# Editing a minibinder against a bacterial Hpt domain

The binder covered a mostly helical surface on a bacterial Hpt domain-containing protein. This surface ran from an acidic loop, across a hydrophobic patch, to a glycine-rich stretch of helix bordered by charged and polar side chains.

Target sequence: MLNDQQGTQIMAPIFSDFLDEPGMPKIINMFLDEIPKRIAALELFFNEDNKDEFCKMIHQLKGAGGGYGFPMITRMASGIEKKFRVPKKEWKHEVQKNLEDFISTLHRIHAGKDISEDT

Starting binder, 73 residues: MLKGVSPEKLEKVEKIMKEAKRNLKEAKASPEKPKEIRKVAIKLALSLYKVLKDEPNAIFNIEYLFSQVFADL

The predicted pose of the binder on its target:
Amino acid sequence: MLNDQQGTQIMAPIFSDFLDEPGMPKIINMFLDEIPKRIAALELFFNEDNKDEFCKMIHQLKGAGGGYGFPMITRMASGIEKKFRVPKKEWKHEVQKNLEDFISTLHRIHAGKDISEDT
Amino acid sequence: MLKGVSPEKLEKVEKIMKEAKRNLKEAKASPEKPKEIRKVAIKLALSLYKVLKDEPNAIFNIEYLFSQVFADL
């Protein structure tokens, strides 16, 4: 660990724009519960050079950003999608930094779960 | 493709999706675009959840349907 400033390195949670709407916290919580599984799947597909499944998951998360009120998910997923235009042999190198940033953002969104559980 | 959804629910989903796409097109043309897009997204989420929540593939199906509205514009 090169940095032990956990208080200043703890990423602030990211909250849905839709949390104040009746019915939406429960629906958003369903999405939040899946985030660790989505992160693991992205890492697996990346490590196994499975571009097809990786691309499918990125596309679904792009839409989920719109439906669950997380515009940062949509923006970052769109940025990754733009890099899929390269030949298959080059895709991992092209998306690696964006994927790291995306996973960090997904962790921040998952950290907001406690607030989304309010009725 | 939706997984394991009954024909009755498929018909309801089709109507919800057509309305959502129409409403999104109108929202994007509105002078209050951010607020109108928010209304479309919330209505879509609540409507799809109501129809699909008891299906075994609900989470996958709802995310797939969101992508058809918000990811493929």

The binder's second helix lay against the target's loop around Phe18 and the neighboring Met24 and Ile27. Its third helix and tail reached the target's Glu34, Arg38 and the stretch from His59 to Tyr68. All structures and binding effects described here were inferred by computation, not observed. Each variant was built on the current lead, the best design up to that point, and compared with it.

## 1. Phe60 to Asp

The binder's Phe60, in the third helix, only grazed target Gln60. Replacing it with Asp was predicted to favor complex formation, and the variant became the current lead. Asp60 formed a salt bridge with target Arg38, so the gain probably came from trading an underused aromatic ring for a complementary charge.

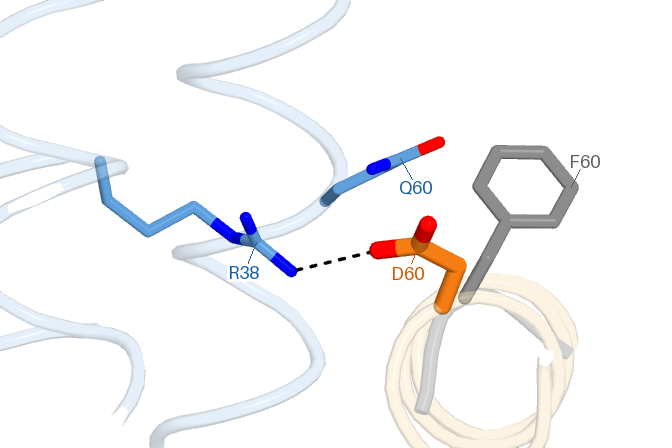
Phe60 to Asp near target Arg38 and Gln60, with the old side chain in gray, the new one in orange and target residues in blue. Throughout, dashed lines are the polar contacts of just the one model drawn; the description keeps to bonds found in a majority of the models.

## 2. Asp72 to Asn

Asp72, in the binder's tail, made marginal contact with target His59. The predicted binding of the Asn variant tied with that of the current lead, which was kept. Asn72 also just brushed His59, suggesting that the charge contributed little here.

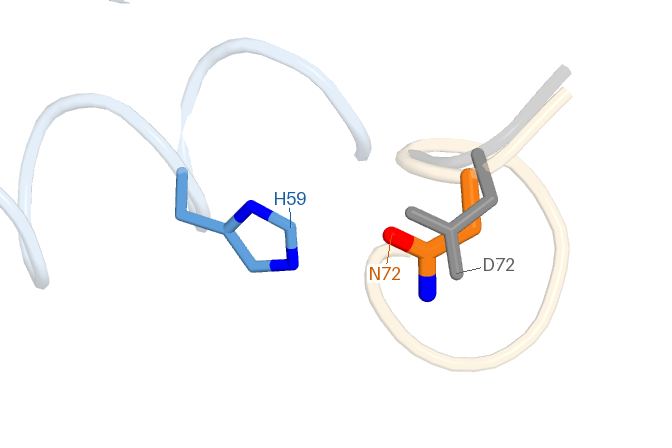
Asp72 to Asn, shown with target His59.

## 3. Phe70 to Asn

Phe70, late in the binder's third helix, rested on target Gly63, Gly66 and Gly67. According to the model, Asn here likely diminished binding, and the edit was dropped. Asn70 held no stable contact, and the binder's Ala71 lost its hold on target His59 and Lys62. Glycines leave a helix backbone exposed, and a hydrophobic side chain probably covered that surface better than a small amide.

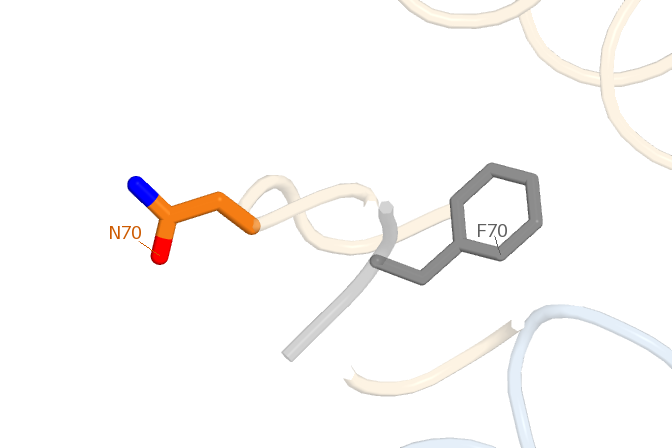
Phe70 to Asn, with the earlier binder overlaid on the new pose and no target residues drawn.

## 4. Ser67 to Asp

The binder's Ser67 lightly touched target His59, Gln60 and Gly63. Asp was predicted to disfavor complex formation and was not kept. It packed against His59 and hydrogen-bonded to it, but the binder's Phe66, Phe70 and Ala71 each lost some packing. The larger, charged side chain may have kept the helices from seating closely.

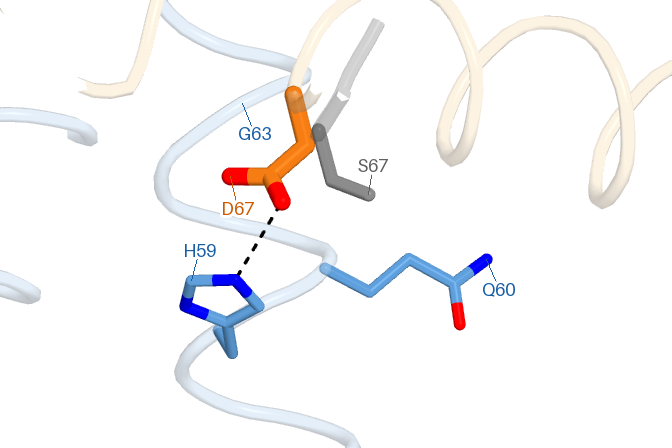
Ser67 to Asp, shown with target His59, Gln60 and Gly63.

## 5. Ala45 to Tyr

Ala45, in the binder's second helix, sat against target Met24. With Tyr there, the predicted advantage went to the current lead by a wide margin. The variant could not be placed on the target with confidence, so its contacts were unknown. A bulky, rigid ring plausibly did not fit between the proteins.

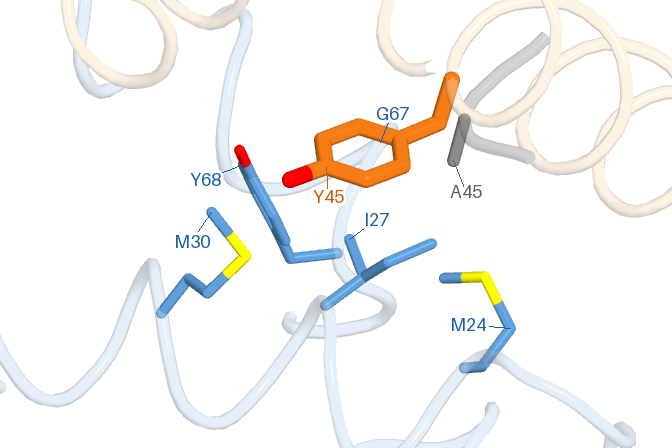
Ala45 to Tyr, shown with target Met24, Ile27, Met30, Gly67 and Tyr68.

## 6. Ala45 to Met

The same alanine facing target Met24 was next changed to Met. The model suggested essentially no effect on binding, and Ala stayed. Met45 reached beyond Met24 to target Gly67 and Tyr68, and the binder's Glu63 gained a hydrogen bond to Tyr68. However, the Asp60 salt bridge and some packing elsewhere disappeared. A flexible chain apparently fitted, with gains and losses canceling.

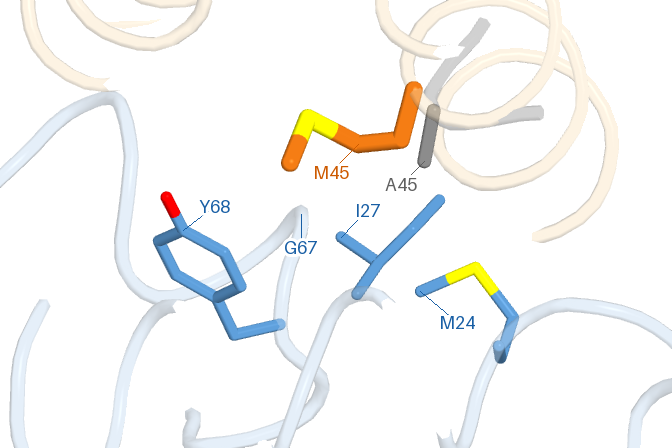
Ala45 to Met, shown with target Met24, Ile27, Gly67 and Tyr68.

## 7. Arg38 to Leu

The binder's own Arg38, in the second helix, formed salt bridges with target Asp20 and Glu21, hydrogen-bonded to the backbone of Asp17, and packed against Phe18 and Glu21. Leu was predicted to strongly disfavor complex formation and was discarded. Only the Phe18 contact survived. Leucine could stand in for part of arginine's hydrocarbon stem, but the acidic loop appeared to need the charged, hydrogen-bonding tip.

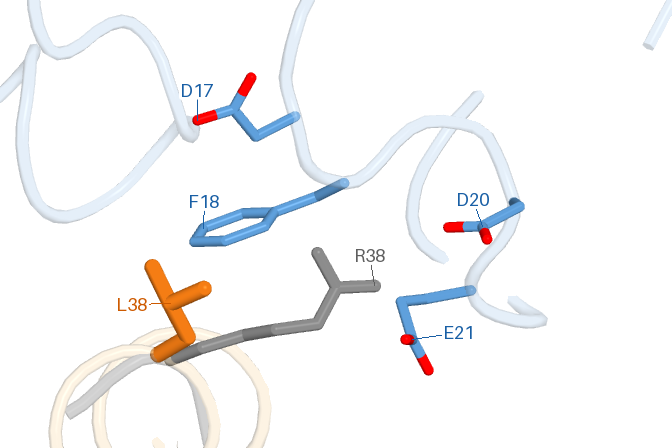
Binder Arg38 to Leu, shown with target Asp17, Phe18, Asp20 and Glu21.

## 8. Glu63 to Asp

Glu63, in the binder's third helix, formed a salt bridge with target Arg38. In predicted binding, the Asp variant had the advantage, and it became the current lead. Asp63 kept the bridge, hydrogen-bonded to target Tyr68, and packed against that ring and target Gln60. The shorter side chain probably placed its carboxylate where it could serve both the arginine and the tyrosine.

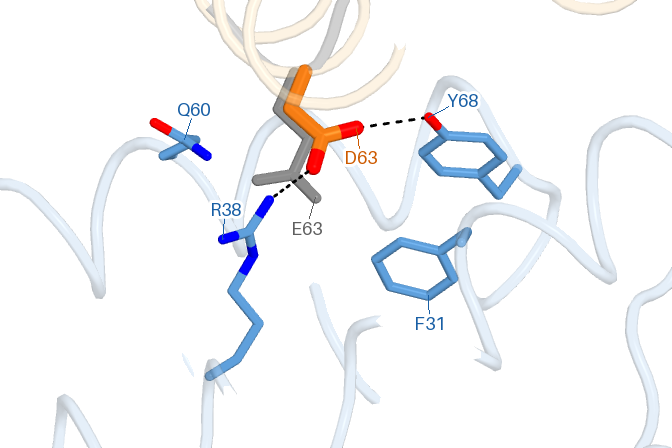
Glu63 to Asp, shown with target Phe31, Arg38, Gln60 and Tyr68.

## 9. Ile62 to Met, Ser67 to Gly and Phe70 to Leu

In the binder's third helix, Ile62 skimmed target Tyr68, Ser67 brushed target His59, Gln60 and Gly63, and Phe70 covered the target's glycine patch. By the model's account, the combined edits likely enhanced binding, and all three were carried forward.

Met62 remained at the fringe, near target Ile27 and Tyr68. The binder's Gly67 made a backbone hydrogen bond to target His59, and Leu70 covered target Gly63 and Gly66. Elsewhere, the binder's Ile59 reached target Phe31, and Asp60 gained a salt bridge to target Lys37 while nearing the like-charged Glu34. Smaller side chains may have let the helix settle closer, though no single edit could be credited.

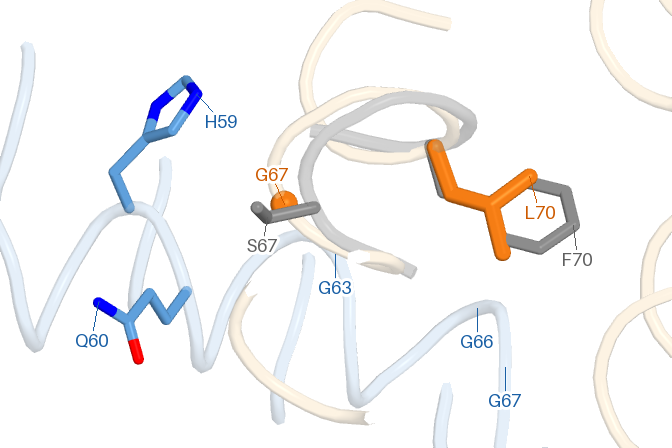
Phe70 to Leu and Ser67 to Gly, shown with target His59, Gln60, Gly63, Gly66 and Gly67.

## 10. Asp63 to Ser

The binder's Asp63 now touched target Phe31 while pairing with target Arg38 and Tyr68. Ser was expected to disfavor complex formation, so Asp was retained. Ser63 hydrogen-bonded to both Arg38 and Tyr68, but the salt bridge and Phe31 packing were gone. Together with the Glu comparison, this suggested that both charge and length mattered.

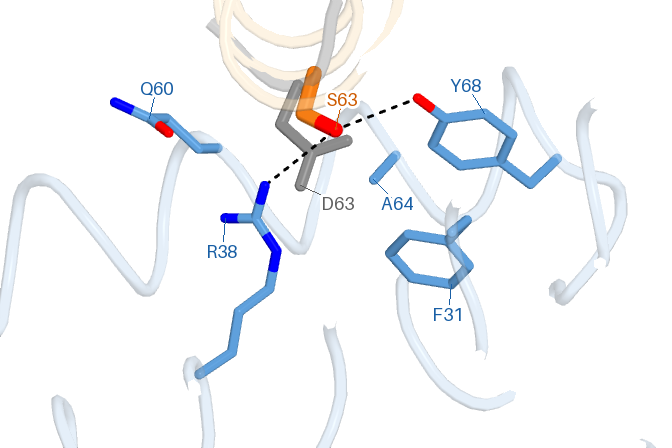
Asp63 to Ser, shown with target Phe31, Arg38, Gln60, Ala64 and Tyr68.

## 11. Asp72 to Asn

This tail edit was repeated on the current lead, where Asp72 formed a salt bridge with target Lys62. The binding prediction was again a tie, and Asp stayed. Asn72 only skirted target His59 and Lys62. A salt bridge near a chain end is often exposed and mobile, which may explain why losing it cost so little.

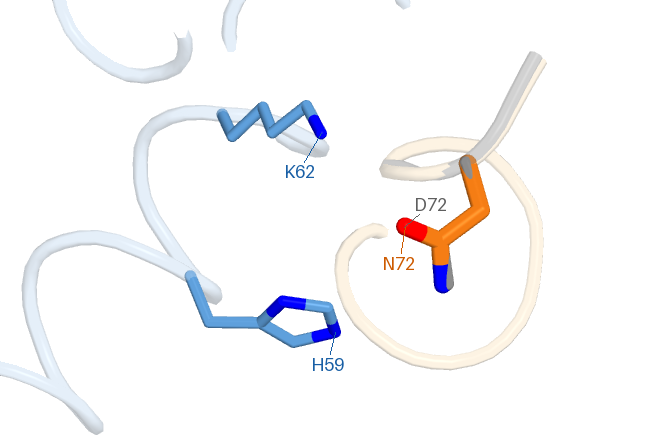
Asp72 to Asn, shown with target His59 and Lys62.

## 12. Ile59 to Trp

Ile59, early in the binder's third helix, nestled against target Met30, Phe31 and Glu34. The model indicated that Trp likely weakened binding, and it was set aside. Trp59 kept Met30 and Glu34 but missed Phe31, and the binder's Tyr64 came away from target Gln60. The large ring probably matched this site less well than isoleucine's shape.

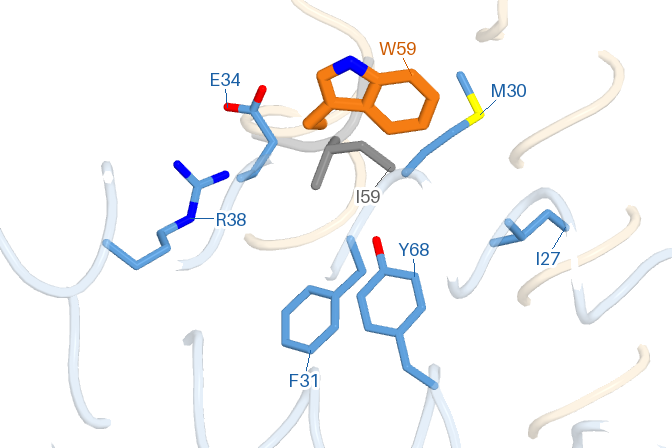
Ile59 to Trp, shown with target Ile27, Met30, Phe31, Glu34, Arg38 and Tyr68.

## 13. Ala41 to Phe, Asp60 to Trp and Tyr64 to His

The binder's Ala41 lay against target Phe18, Asp60 bridged target Lys37 and Arg38, and Tyr64 leaned on target Gln60. Together the edits were predicted to disfavor complex formation, and none was kept.

Phe41 added contact with target Gly66, Trp60 lay against target Met57 and Gln60, and His64 only grazed Gln60. The salt bridges from position 60 vanished, as did the hydrogen bond from the binder's Gly67. Losing the acid was a plausible cause, consistent with the first variant, but the effects could not be separated.

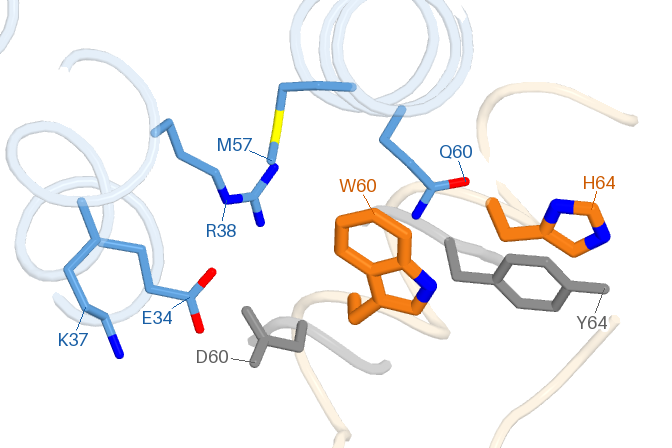
Asp60 to Trp and Tyr64 to His, shown with target Glu34, Lys37, Arg38, Met57 and Gln60.

## 14. Leu46 to Gln

Leu46, in the binder's second helix, packed against target Gly23 and Met24. The Gln variant came out about level with the current lead in predicted binding, and Leu remained. Gln46 exchanged that packing for a hydrogen bond to the backbone of target Pro22, apparently an even trade.

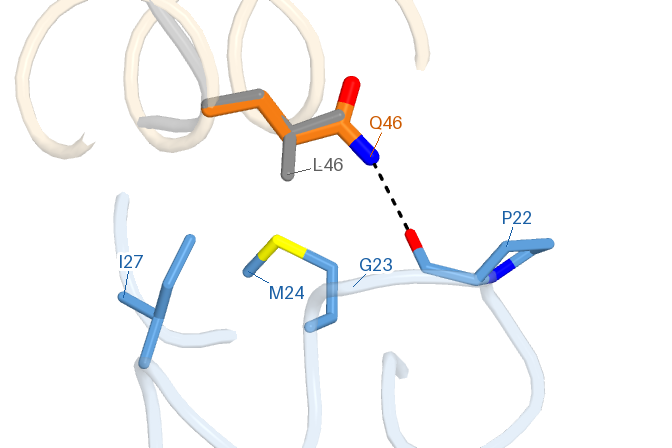
Leu46 to Gln, shown with target Pro22, Gly23, Met24 and Ile27.

## 15. Ile59 to Leu

The binder's Ile59, against target Met30, Phe31 and Glu34, was changed to its isomer. The model suggested that Leu likely reduced binding, so Ile was kept. Leu59 touched the same residues, and its own contacts did not explain the result. As with Trp, the binder's Tyr64 lost target Gln60, perhaps reflecting a small shift of the helix.

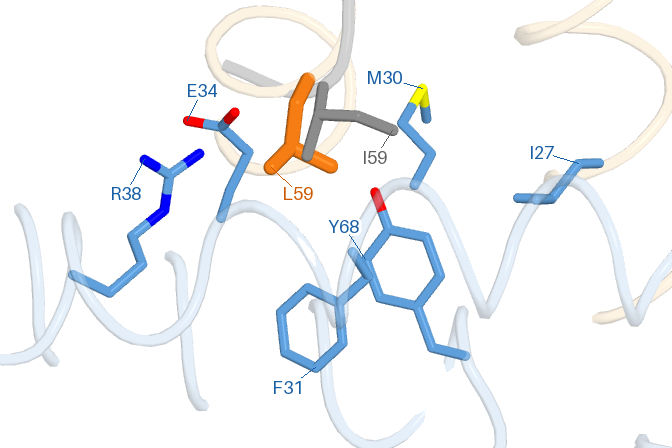
Ile59 to Leu, shown with target Ile27, Met30, Phe31, Glu34, Arg38 and Tyr68.

## 16. Ile59 to Val, Gly67 to Leu and Leu70 to His

The binder's Ile59 occupied the site by target Phe31, its Gly67 hydrogen-bonded to target His59, and Leu70 covered target Gly63 and Gly66. The combination was predicted to disfavor complex formation and was not adopted.

Val59 kept isoleucine's partners. Leu67 packed against target His59 and Gly63 without the backbone hydrogen bond, while His70 left the glycines for target Lys62. The binder's Asp60 also lost target Lys37. Added bulk at 67 and polarity at 70 echoed earlier setbacks, although neither was isolated here.

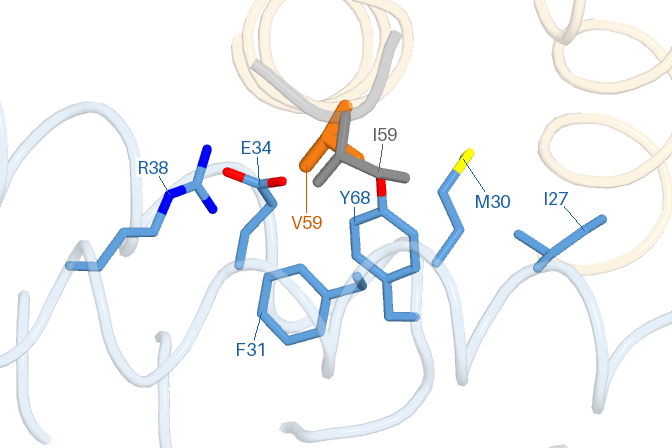
Ile59 to Val, shown with target Ile27, Met30, Phe31, Glu34, Arg38 and Tyr68.

## The final design

The best design was variant 9, carrying Phe60 to Asp, Ile62 to Met, Glu63 to Asp, Ser67 to Gly and Phe70 to Leu. It was predicted to bind far better than the starting binder, with a confidently modelled interface.

Final binder: MLKGVSPEKLEKVEKIMKEAKRNLKEAKASPEKPKEIRKVAIKLALSLYKVLKDEPNAIDNMDYLFGQVLADL

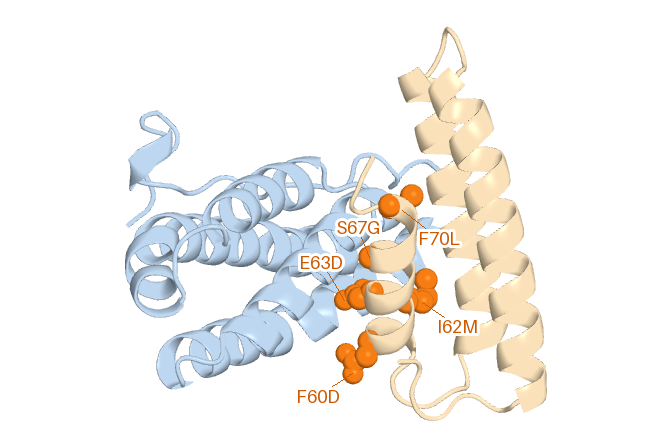
The final complex, with the target in pale blue, the binder in pale orange and side chains that differ from the start as orange spheres.

## What this target wants from a binder

The predictions favored complementary charges in two places: Arg at binder position 38 for the target's acidic loop, and Asp at 60 and 63 for the target's Lys37, Arg38 and Tyr68. At 63, Asp outdid both the longer Glu and the neutral Ser.

For packing, they favored Ile at binder position 59, Ala or the flexible Met at 45, and a hydrophobic residue at 70 over the target's glycines. Gly at 67 and Leu at 70 were supported only as part of a combined change. The binder's Ile42, Tyr49, Phe66 and Ala71 also lined the interface but were never varied, while 46 and 72 tolerated Gln and Asn, respectively.

The predictions argued most strongly against Tyr at 45 and losing the arginine at 38, and also against Trp or Leu at 59, Asp at 67 and Asn at 70.